Sequence changes in an antibody Fv directed at a GspB C-terminal domain-containing protein

The target is the type II secretion system protein GspB C-terminal domain-containing protein from Burkholderiales genera incertae sedis.

Target sequence, possibly a single domain: MDPAPAPTPSSKVPTLAELPDDVRRSLPSLSVSGAMYSDSPANRMLLINNRVFHEGDQPVAGLVLEEIRLKSAVFRYRGTRYAVSY

Starting Fv, numbered sequentially along each chain: VH: EVQLVESGGGLVQPDGSLRLSCAVSGYISEKIYSMNWIRQTPGKGLEWVASVFSFGAKYYNPSVKGRITISRDGSKNTFYLQMNSLRAEDTAVYYCAKGSVLQGMLVIDVWGQGTLVTVSS VL: DIQLTQSPSSLSASVGDRVTITCRASKSLSFAGSNSLNWYQQKPGRAPKLLIYAASNLQSGVPSRFSGSGSGTDFTLTISSLQPEDFATYYCQQNLTPLTTFGQGTKVEIK

A model of the two together, with the target as the first chain:
Amino acid sequence: MDPAPAPTPSSKVPTLAELPDDVRRSLPSLSVSGAMYSDSPANRMLLINNRVFHEGDQPVAGLVLEEIRLKSAVFRYRGTRYAVSY
Amino acid sequence: EVQLVESGGGLVQPDGSLRLSCAVSGYISEKIYSMNWIRQTPGKGLEWVASVFSFGAKYYNPSVKGRITISRDGSKNTFYLQMNSLRAEDTAVYYCAKGSVLQGMLVIDVWGQGTLVTVSS
Amino acid sequence: DIQLTQSPSSLSASVGDRVTITCRASKSLSFAGSNSLNWYQQKPGRAPKLLIYAASNLQSGVPSRFSGSGSGTDFTLTISSLQPEDFATYYCQQNLTPLTTFGQGTKVEIK
Repeated sequence: MDPAPAPTPSSKVPTLAELPDDVRRSLPSLSVSGAMYSDSPANRMLLINNRVFHEGDQPVAGLVLEEIRLKSAVFRYRGTRYAVSY
Repeated sequence: EVQLVESGGGLVQPDGSLRLSCAVSGYISEKIYSMNWIRQTPGKGLEWVASVFSFGAKYYNPSVKGRITISRDGSKNTFYLQMNSLRAEDTAVYYCAKGSVLQGMLVIDVWGQGTLVTVSS
Repeated sequence: DIQLTQSPSSLSASVGDRVTITCRASKSLSFAGSNSLNWYQQKPGRAPKLLIYAASNLQSGVPSRFSGSGSGTDFTLTISSLQPEDFATYYCQQNLTPLTTFGQGTKVEIK
């Protein structure tokens, strides 16, 4: 087995503030109020507008919640990845 | 069935302090995702005061301007509301109320009986 | 800050009447295909009780004469045939963000 899994393209993901202005304006506006992290992926959850989402969910059309980390969450919208800190 | 019991209310002088407690007991069929403090002036409406989420985030009504702190003990069975610099307008019945997830949405579904705080002039 | 305005502030009604209470939000409560608007009943000297969540979902144990409707900014609680135990104050509540707010309440009194 190759011991080097792709370690984390998500660890280099730009924040909202780091995105170009035109890209940032095209993103859906969401209120992320917090997350519950777990070593078990099925138990990870993110509260967006007080609704529960899990990794892989689409809170709005075209927006994928890719990863829930301890202090941030990674989203993908139409090929653009970005992180929201909490 | 989950039961919430508030305690710690009473008469307090202006600019005084008081700590309210919310004890959780009974069978919990769903996770407690938040604990919320809501107050009600006698004969008037409901006003949200503060919330703490199961992941630790805390939120406060801007009207309480850092005079109020919500917390929980390490056992997760008791929640507290520390109230400082109390004013006459803080006179109210204080409820604790738990948040559950219903159909993917956080909803405040179970309330305690309330505890009265009276700030005398 | 999302304000909720209920109408009317109070009403008098007889047993058997159809009662309608409205709640208007200062901004849309729609998100992800549903609305973050809940309804509570409070009887004198008692804690509030959840009736309706997400605008139209009836909480377990709540009689079917209660229903909720509406979307966006305009919401309605309906009691189809008022019963003696329904005389109470009703509150709407928005939970779109962690900074939750309540309407001012609607008192339903016996005529």

All structures and binding effects described here are predicted by computation; none has been measured.

(1) The first design combines heavy-chain p.Gly104Ser in CDR-H3 with light-chain p.Ala32Ser in CDR-L1, and far outperforms the starting Fv in silico. Heavy-chain residue 104 keeps its backbone hydrogen bond to target Val52. Light-chain residue 32 trades packing against target Phe53 for a hydrogen bond to the target Pro59 backbone, and the backbone of light-chain Leu96 gains one to target Asn49. These bonds may secure the light-chain loops, although neither change is tested alone. The design becomes the template, the best so far, on which further changes are made.

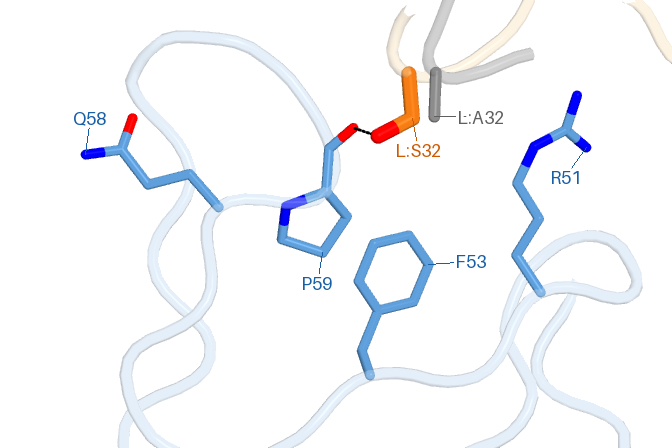
Light-chain p.Ala32Ser, with the old side chain in gray, the new one in orange, and target Arg51, Phe53, Gln58 and Pro59 in blue. Each close-up shows one of several predicted models, with close polar atoms joined by dashes; a bond that most other predictions lack is treated as absent in the text.

(2) Light-chain p.Phe31Ile (CDR-L1) and p.Leu96Thr (CDR-L3) together are predicted to be severely damaging. In the template, light-chain Phe31 sits in a largely hydrophobic pocket formed by target Leu30, Ile48, Asn49, Arg51, Phe53, Pro59 and Val60. The new design yields no reliable binding arrangement. Isoleucine may fill the pocket poorly, but disturbance of the light-chain Leu96 bond to target Asn49 could also contribute. Neither change is kept.

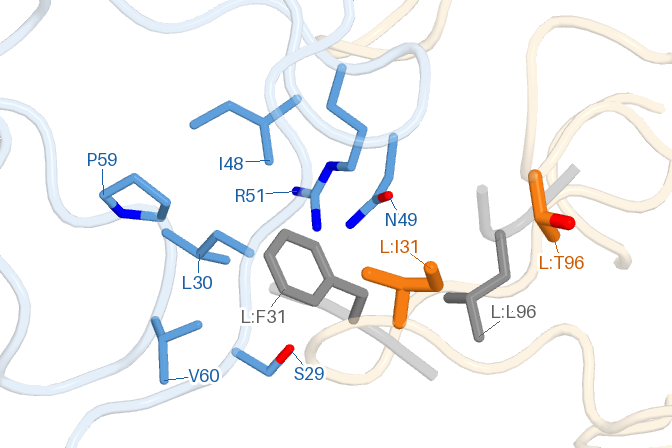
Light-chain p.Phe31Ile and p.Leu96Thr, with target residues including Leu30, Ile48, Asn49 and Arg51.

(3) With light-chain p.Phe31Leu alone, the design greatly underperforms the template in silico and is discarded. The Fv can no longer be placed on the target with confidence. Because leucine preserves hydrophobicity, the pocket probably also needs the size and flat shape of the phenyl ring.

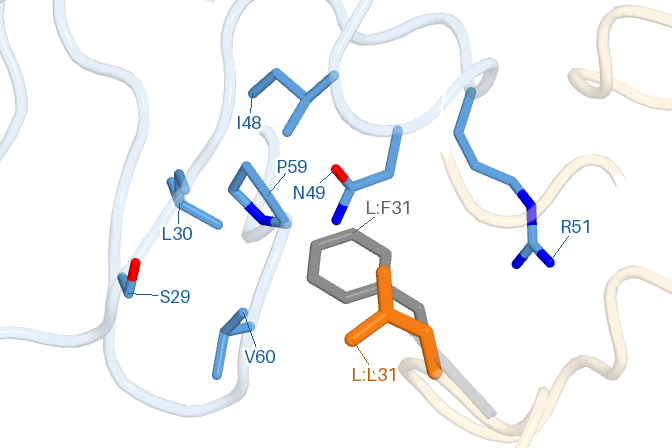
Light-chain p.Phe31Leu among target Leu30, Ile48, Pro59 and Val60.

(4) Heavy-chain p.Phe55Asn and p.Ala57His, both in CDR-H2, are predicted to be damaging as a pair. Heavy-chain Phe55 lies against target Gly34, Ala35 and Met36, whereas asparagine meets target Gly34 and Tyr86. Histidine also reaches target Tyr86, replacing an alanine that grazes target Ser33. Neighboring heavy-chain residues pick up contacts with target Ala35 and Met36, but losses elsewhere include a backbone hydrogen bond from light-chain Ser34 to target Arg51. The rearrangement may be a poor substitute for an aromatic ring covering the strand. The template is unchanged.

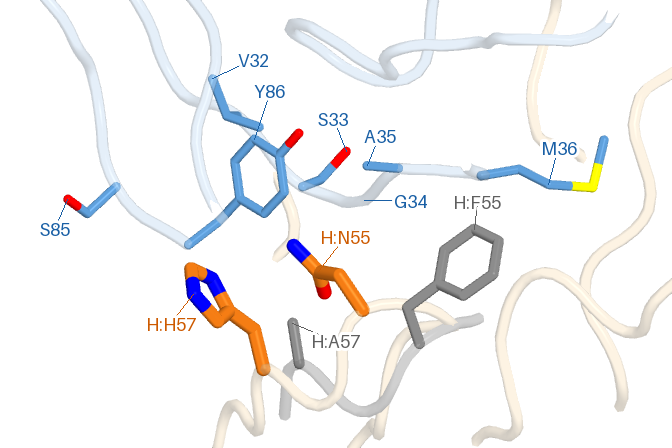
Heavy-chain p.Phe55Asn and p.Ala57His beside target Ser33, Gly34, Ala35, Met36 and Tyr86.

(5) Pairing heavy-chain p.Leu106Ile (CDR-H3) with light-chain p.Phe31Tyr is predicted to be highly damaging, and both are dropped. In the template, heavy-chain Leu106 packs against target Asn50 and pairs with its backbone; the variant gives no dependable complex. A hydroxyl may be costly to bury in the hydrophobic pocket, or branching near the backbone may disturb the pairing, but these effects cannot be separated.

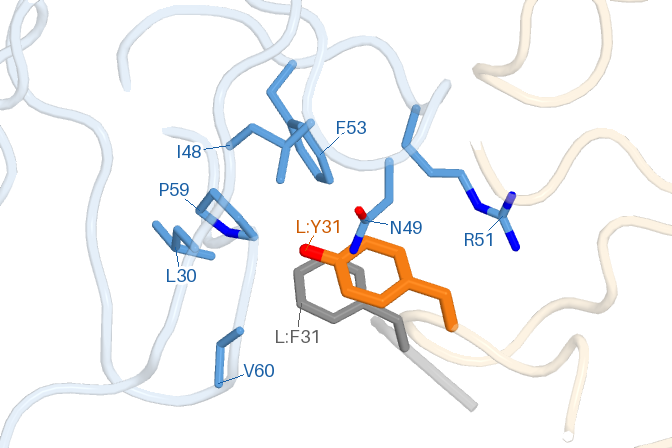
Light-chain p.Phe31Tyr with target Leu30, Ile48, Phe53 and Val60.

(6) A design carrying heavy-chain p.Ala57Ser and light-chain p.Phe31Leu underperforms by a wide margin in silico and is rejected. Its binding mode is unresolved. Heavy-chain Ala57 has only marginal contact with target Ser33, and design 3 shows that leucine in the pocket is enough for a loss this large, so little can be inferred about the serine.

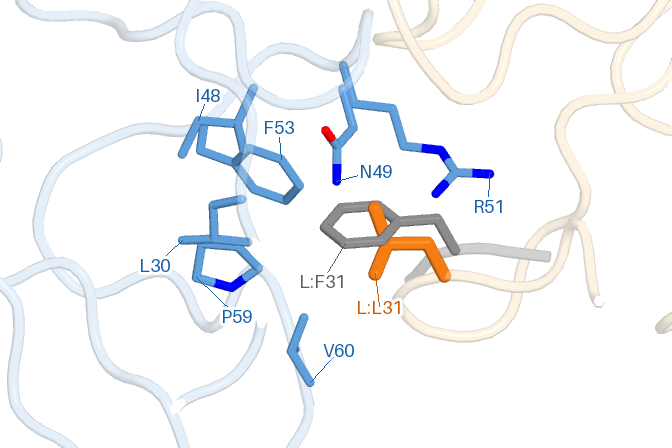
Light-chain p.Phe31Leu with target Ile48, Arg51, Phe53 and Pro59.

(7) Heavy-chain p.Tyr59His in CDR-H2 is predicted to be advantageous. Tyrosine rests against target Ser33, which the smaller histidine only brushes, while heavy-chain Phe53 and Leu106 both gain packing against target Leu47. Less bulk here may let those hydrophobic side chains settle onto the target strand. This design becomes the template.

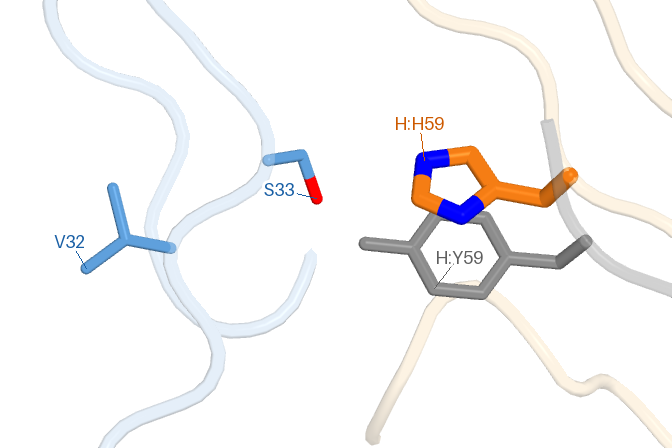
Heavy-chain p.Tyr59His next to target Val32 and Ser33.

(8) Light-chain p.Thr100Leu in CDR-L3 underperforms the template in silico. Threonine makes no persistent target contact, and leucine adds just a glancing one with target Asn50. Meanwhile, heavy-chain Lys31 loses its packing against target Met36, as does heavy-chain Leu106 against target Leu47. The larger side chain may therefore act indirectly, by shifting other loops. Threonine is retained.

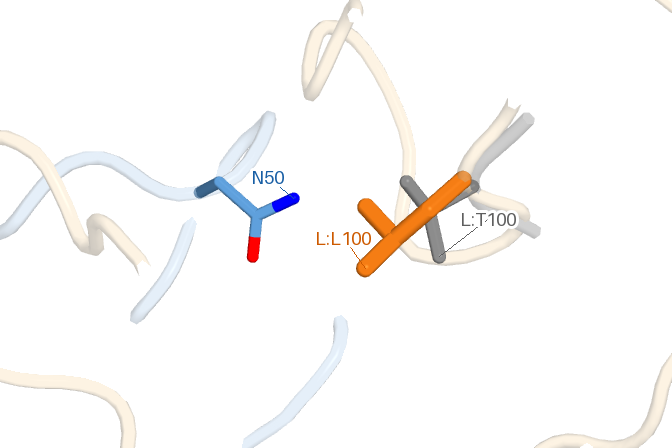
Light-chain p.Thr100Leu near target Asn50.

(9) Heavy-chain p.Met105Gly (CDR-H3) with light-chain p.Asn95Leu (CDR-L3) is predicted to be strongly damaging. In the template, the methionine lies against target Arg51 and the asparagine's backbone hydrogen-bonds to target Asn50. With both replaced, no credible complex emerges. Glycine removes a packing surface and leucine puts a nonpolar group near a polar site, so either could be responsible. The template stands.

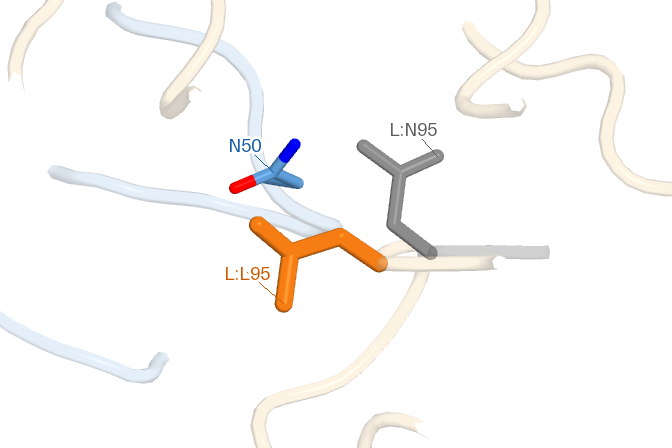
Light-chain p.Asn95Leu beside target Asn50.

(10) The single change light-chain p.Leu29Phe in CDR-L1 markedly underperforms in silico and is not adopted. Although the original leucine scarcely reaches target Arg51, replacing it leaves the placement of the Fv uncertain. Direct contacts do not explain this; the leucine may support the shape of the loop that presents light-chain Phe31.

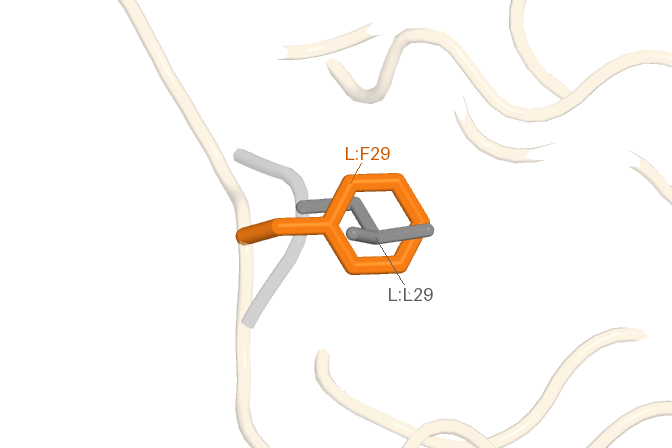
Light-chain p.Leu29Phe, with no target residue near enough to be drawn.

(11) Combining light-chain p.Leu96Ser and p.Pro98Leu in CDR-L3 is predicted to be severely damaging. In the template, light-chain Leu96 bonds through its backbone to target Asn49, and light-chain Pro98 skims target Ser31, Ser33 and Asn50. The variant cannot be positioned reliably. Losing the rigid proline, the leucine side chain or both may alter a loop that binds largely through its backbone. Neither change is carried forward.

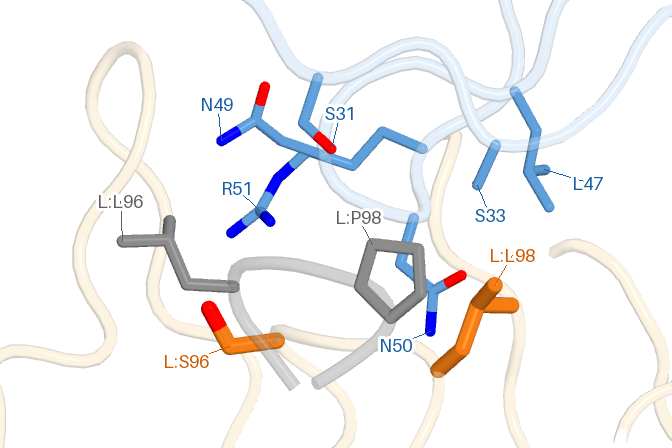
Light-chain p.Leu96Ser and p.Pro98Leu with target Ser31, Ser33, Asn49 and Asn50.

(12) Light-chain p.Phe31Trp greatly underperforms the template in silico. Tryptophan contacts the same pocket residues and adds a hydrogen bond to the target Ser29 backbone, but its own backbone no longer bonds to target Arg51. Other Fv residues lose packing against target Ser31, Ser33 and Met36. The larger ring seems to fit only by displacing the surrounding interface, and phenylalanine stays.

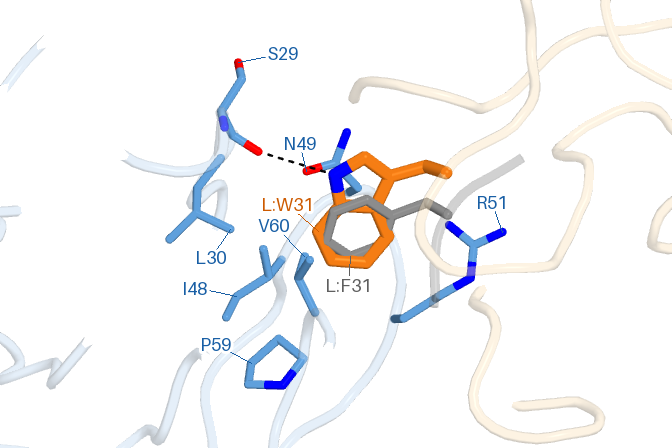
Light-chain p.Phe31Trp among target Ser29, Leu30, Ile48, Arg51 and Pro59.

(13) Heavy-chain p.Ser104Lys outperforms the template in silico and is carried forward. Like glycine and serine before it, lysine pairs backbone to backbone with target Val52. No new contact appears, and heavy-chain Leu106 loses its packing against target Leu47, so the contacts leave the gain unexplained. They also suggest that losing this packing does not by itself account for design 8.

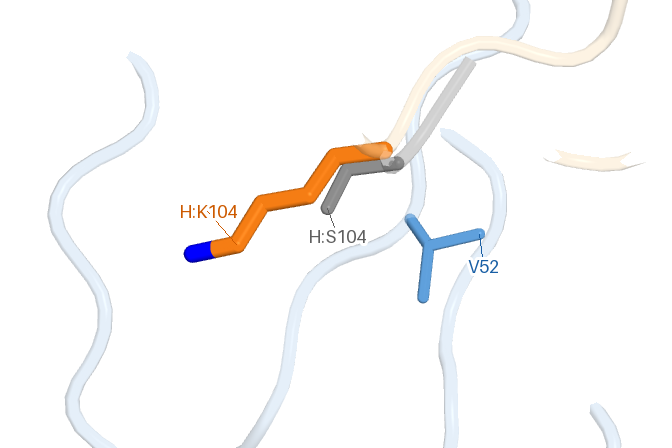
Heavy-chain p.Ser104Lys alongside target Val52.

(14) Together, light-chain p.Ser34Glu and p.Ser36Tyr in CDR-L1 are predicted to be highly damaging. Both serines hydrogen-bond to target Arg51, whereas their replacements only pack against it, despite glutamate's complementary charge. Tyrosine adds a bond to the target Asn49 backbone, but target Arg51 also loses packing from heavy-chain Met105 and a backbone bond from light-chain Phe31. The larger residues probably crowd this polar network, and the serines are kept.

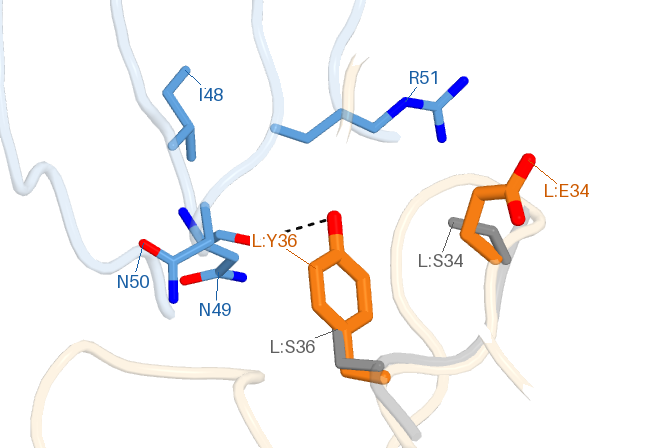
Light-chain p.Ser34Glu and p.Ser36Tyr with target Ile48, Asn49, Asn50 and Arg51.

(15) Heavy-chain p.Tyr33Phe (CDR-H1) with heavy-chain p.Ser54Ile (CDR-H2) is predicted to be advantageous. The tyrosine contacts target Met36 and Met45, while phenylalanine keeps only the latter. Isoleucine packs against target Met36, which serine hardly reaches. Each methionine thus has a nonpolar partner, a plausible source of the gain, though the individual contributions are unknown. Both changes enter the template.

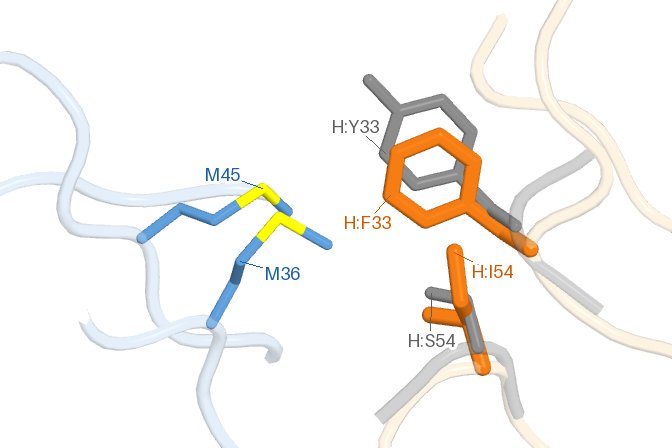
Heavy-chain p.Tyr33Phe and p.Ser54Ile with target Met36 and Met45.

(16) The design with heavy-chain p.Lys104Gln and light-chain p.Asn95Tyr underperforms in silico. Both positions keep their backbone bonds; glutamine adds packing and a hydrogen bond at target Val52, and tyrosine adds packing at target Asn50. However, heavy-chain Ile54 disengages from target Met36, heavy-chain Phe53 from target Ser33, and light-chain Ser32 from target Phe53, which it touches in the current template. These losses may outweigh the local gains. Both changes are set aside.

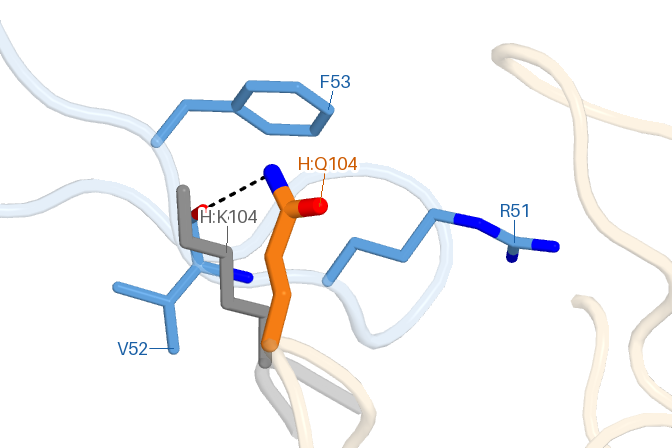
Heavy-chain p.Lys104Gln beside target Arg51, Val52 and Phe53.

(17) On its own, light-chain p.Ser34Tyr is predicted to be strongly damaging and is rejected. Packing replaces the serine's side-chain and backbone hydrogen bonds to target Arg51. Light-chain Ser32 gains a backbone bond to that arginine, but light-chain Phe31 stops packing against it, and heavy-chain Phe55 loses target Gly34 and Leu47. Consistent with design 14, this position appears to need a small hydrogen-bonding residue.

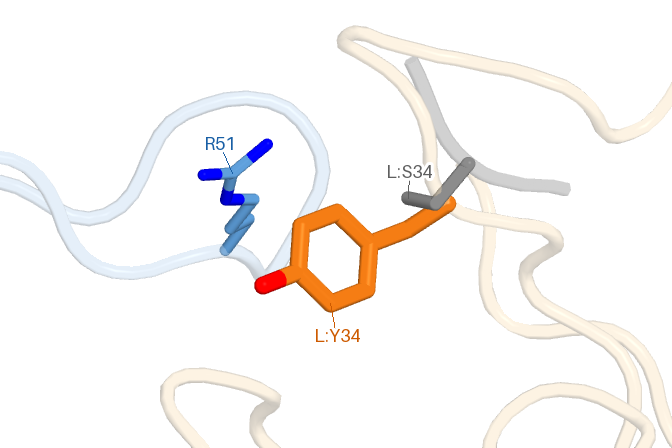
Light-chain p.Ser34Tyr next to target Arg51.

(18) Heavy-chain p.Ile54Val is predicted to be tolerated, performing about as well as the template. Valine packs against target Met36 as isoleucine does, suggesting that either branched hydrophobic side chain suffices. With no clear gain, the template keeps isoleucine.

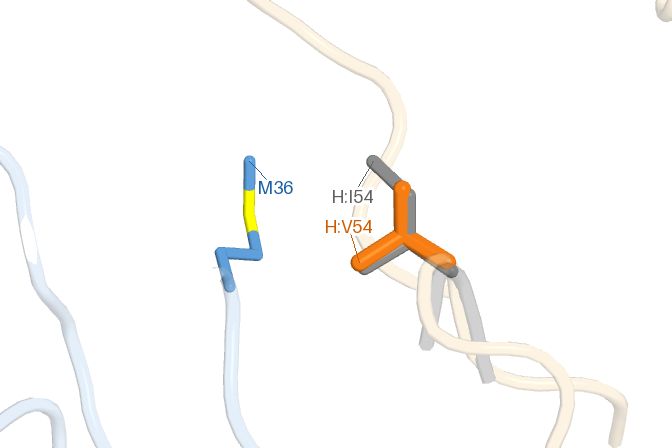
Heavy-chain p.Ile54Val next to target Met36.

The best design overall is design 15, which far outperforms the starting Fv in silico and has a confidently predicted interface. Relative to the start, it carries heavy-chain p.Tyr33Phe, p.Ser54Ile, p.Tyr59His and p.Gly104Lys, and light-chain p.Ala32Ser.

Final sequence: VH: EVQLVESGGGLVQPDGSLRLSCAVSGYISEKIFSMNWIRQTPGKGLEWVASVFIFGAKHYNPSVKGRITISRDGSKNTFYLQMNSLRAEDTAVYYCAKGSVLQKMLVIDVWGQGTLVTVSS VL: DIQLTQSPSSLSASVGDRVTITCRASKSLSFSGSNSLNWYQQKPGRAPKLLIYAASNLQSGVPSRFSGSGSGTDFTLTISSLQPEDFATYYCQQNLTPLTTFGQGTKVEIK

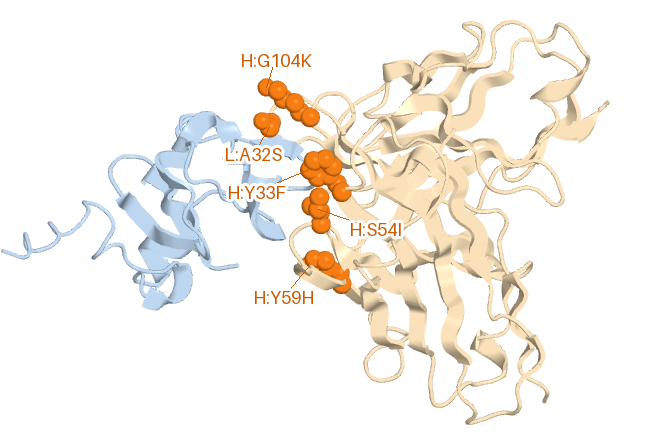
The whole final complex, with the target in pale blue, the Fv in pale orange, and side chains that differ from the start as orange spheres.

The predictions favor a binder that places light-chain Phe31 in the pocket lined by target Leu30, Ile48, Phe53, Pro59 and Val60. Leucine and tryptophan are each predicted to be severely damaging there, while isoleucine and tyrosine appear only in pairs that greatly underperform. Around this ring, the favored side chains are small and polar: light-chain Ser34 and Ser36 bond to target Arg51, and light-chain Ser32 to the target Pro59 backbone.

Backbone hydrogen bonds carry much of the remaining modelled interface, joining heavy-chain residues 104 and 106 to target Val52 and Asn50, and light-chain residues 95 to 97 to target Asn49 and Asn50. Among heavy-chain side chains, the favored design uses nonpolar ones to cover the target strands: Phe33 on target Met45, Ile54 (or valine) on target Met36, Phe53 and Phe55 around target Leu47, and Met105 on target Arg51. Histidine is preferred to tyrosine at heavy-chain position 59, and lysine to serine at 104.

The predictions disfavor bulky replacements for the serines around target Arg51, as well as changes likely to reshape the light-chain loops, even at residues such as light-chain Leu29 and Thr100 that make little target contact. Extra local contacts bring no predicted benefit in these designs when they come at the expense of the established packing and hydrogen bonds.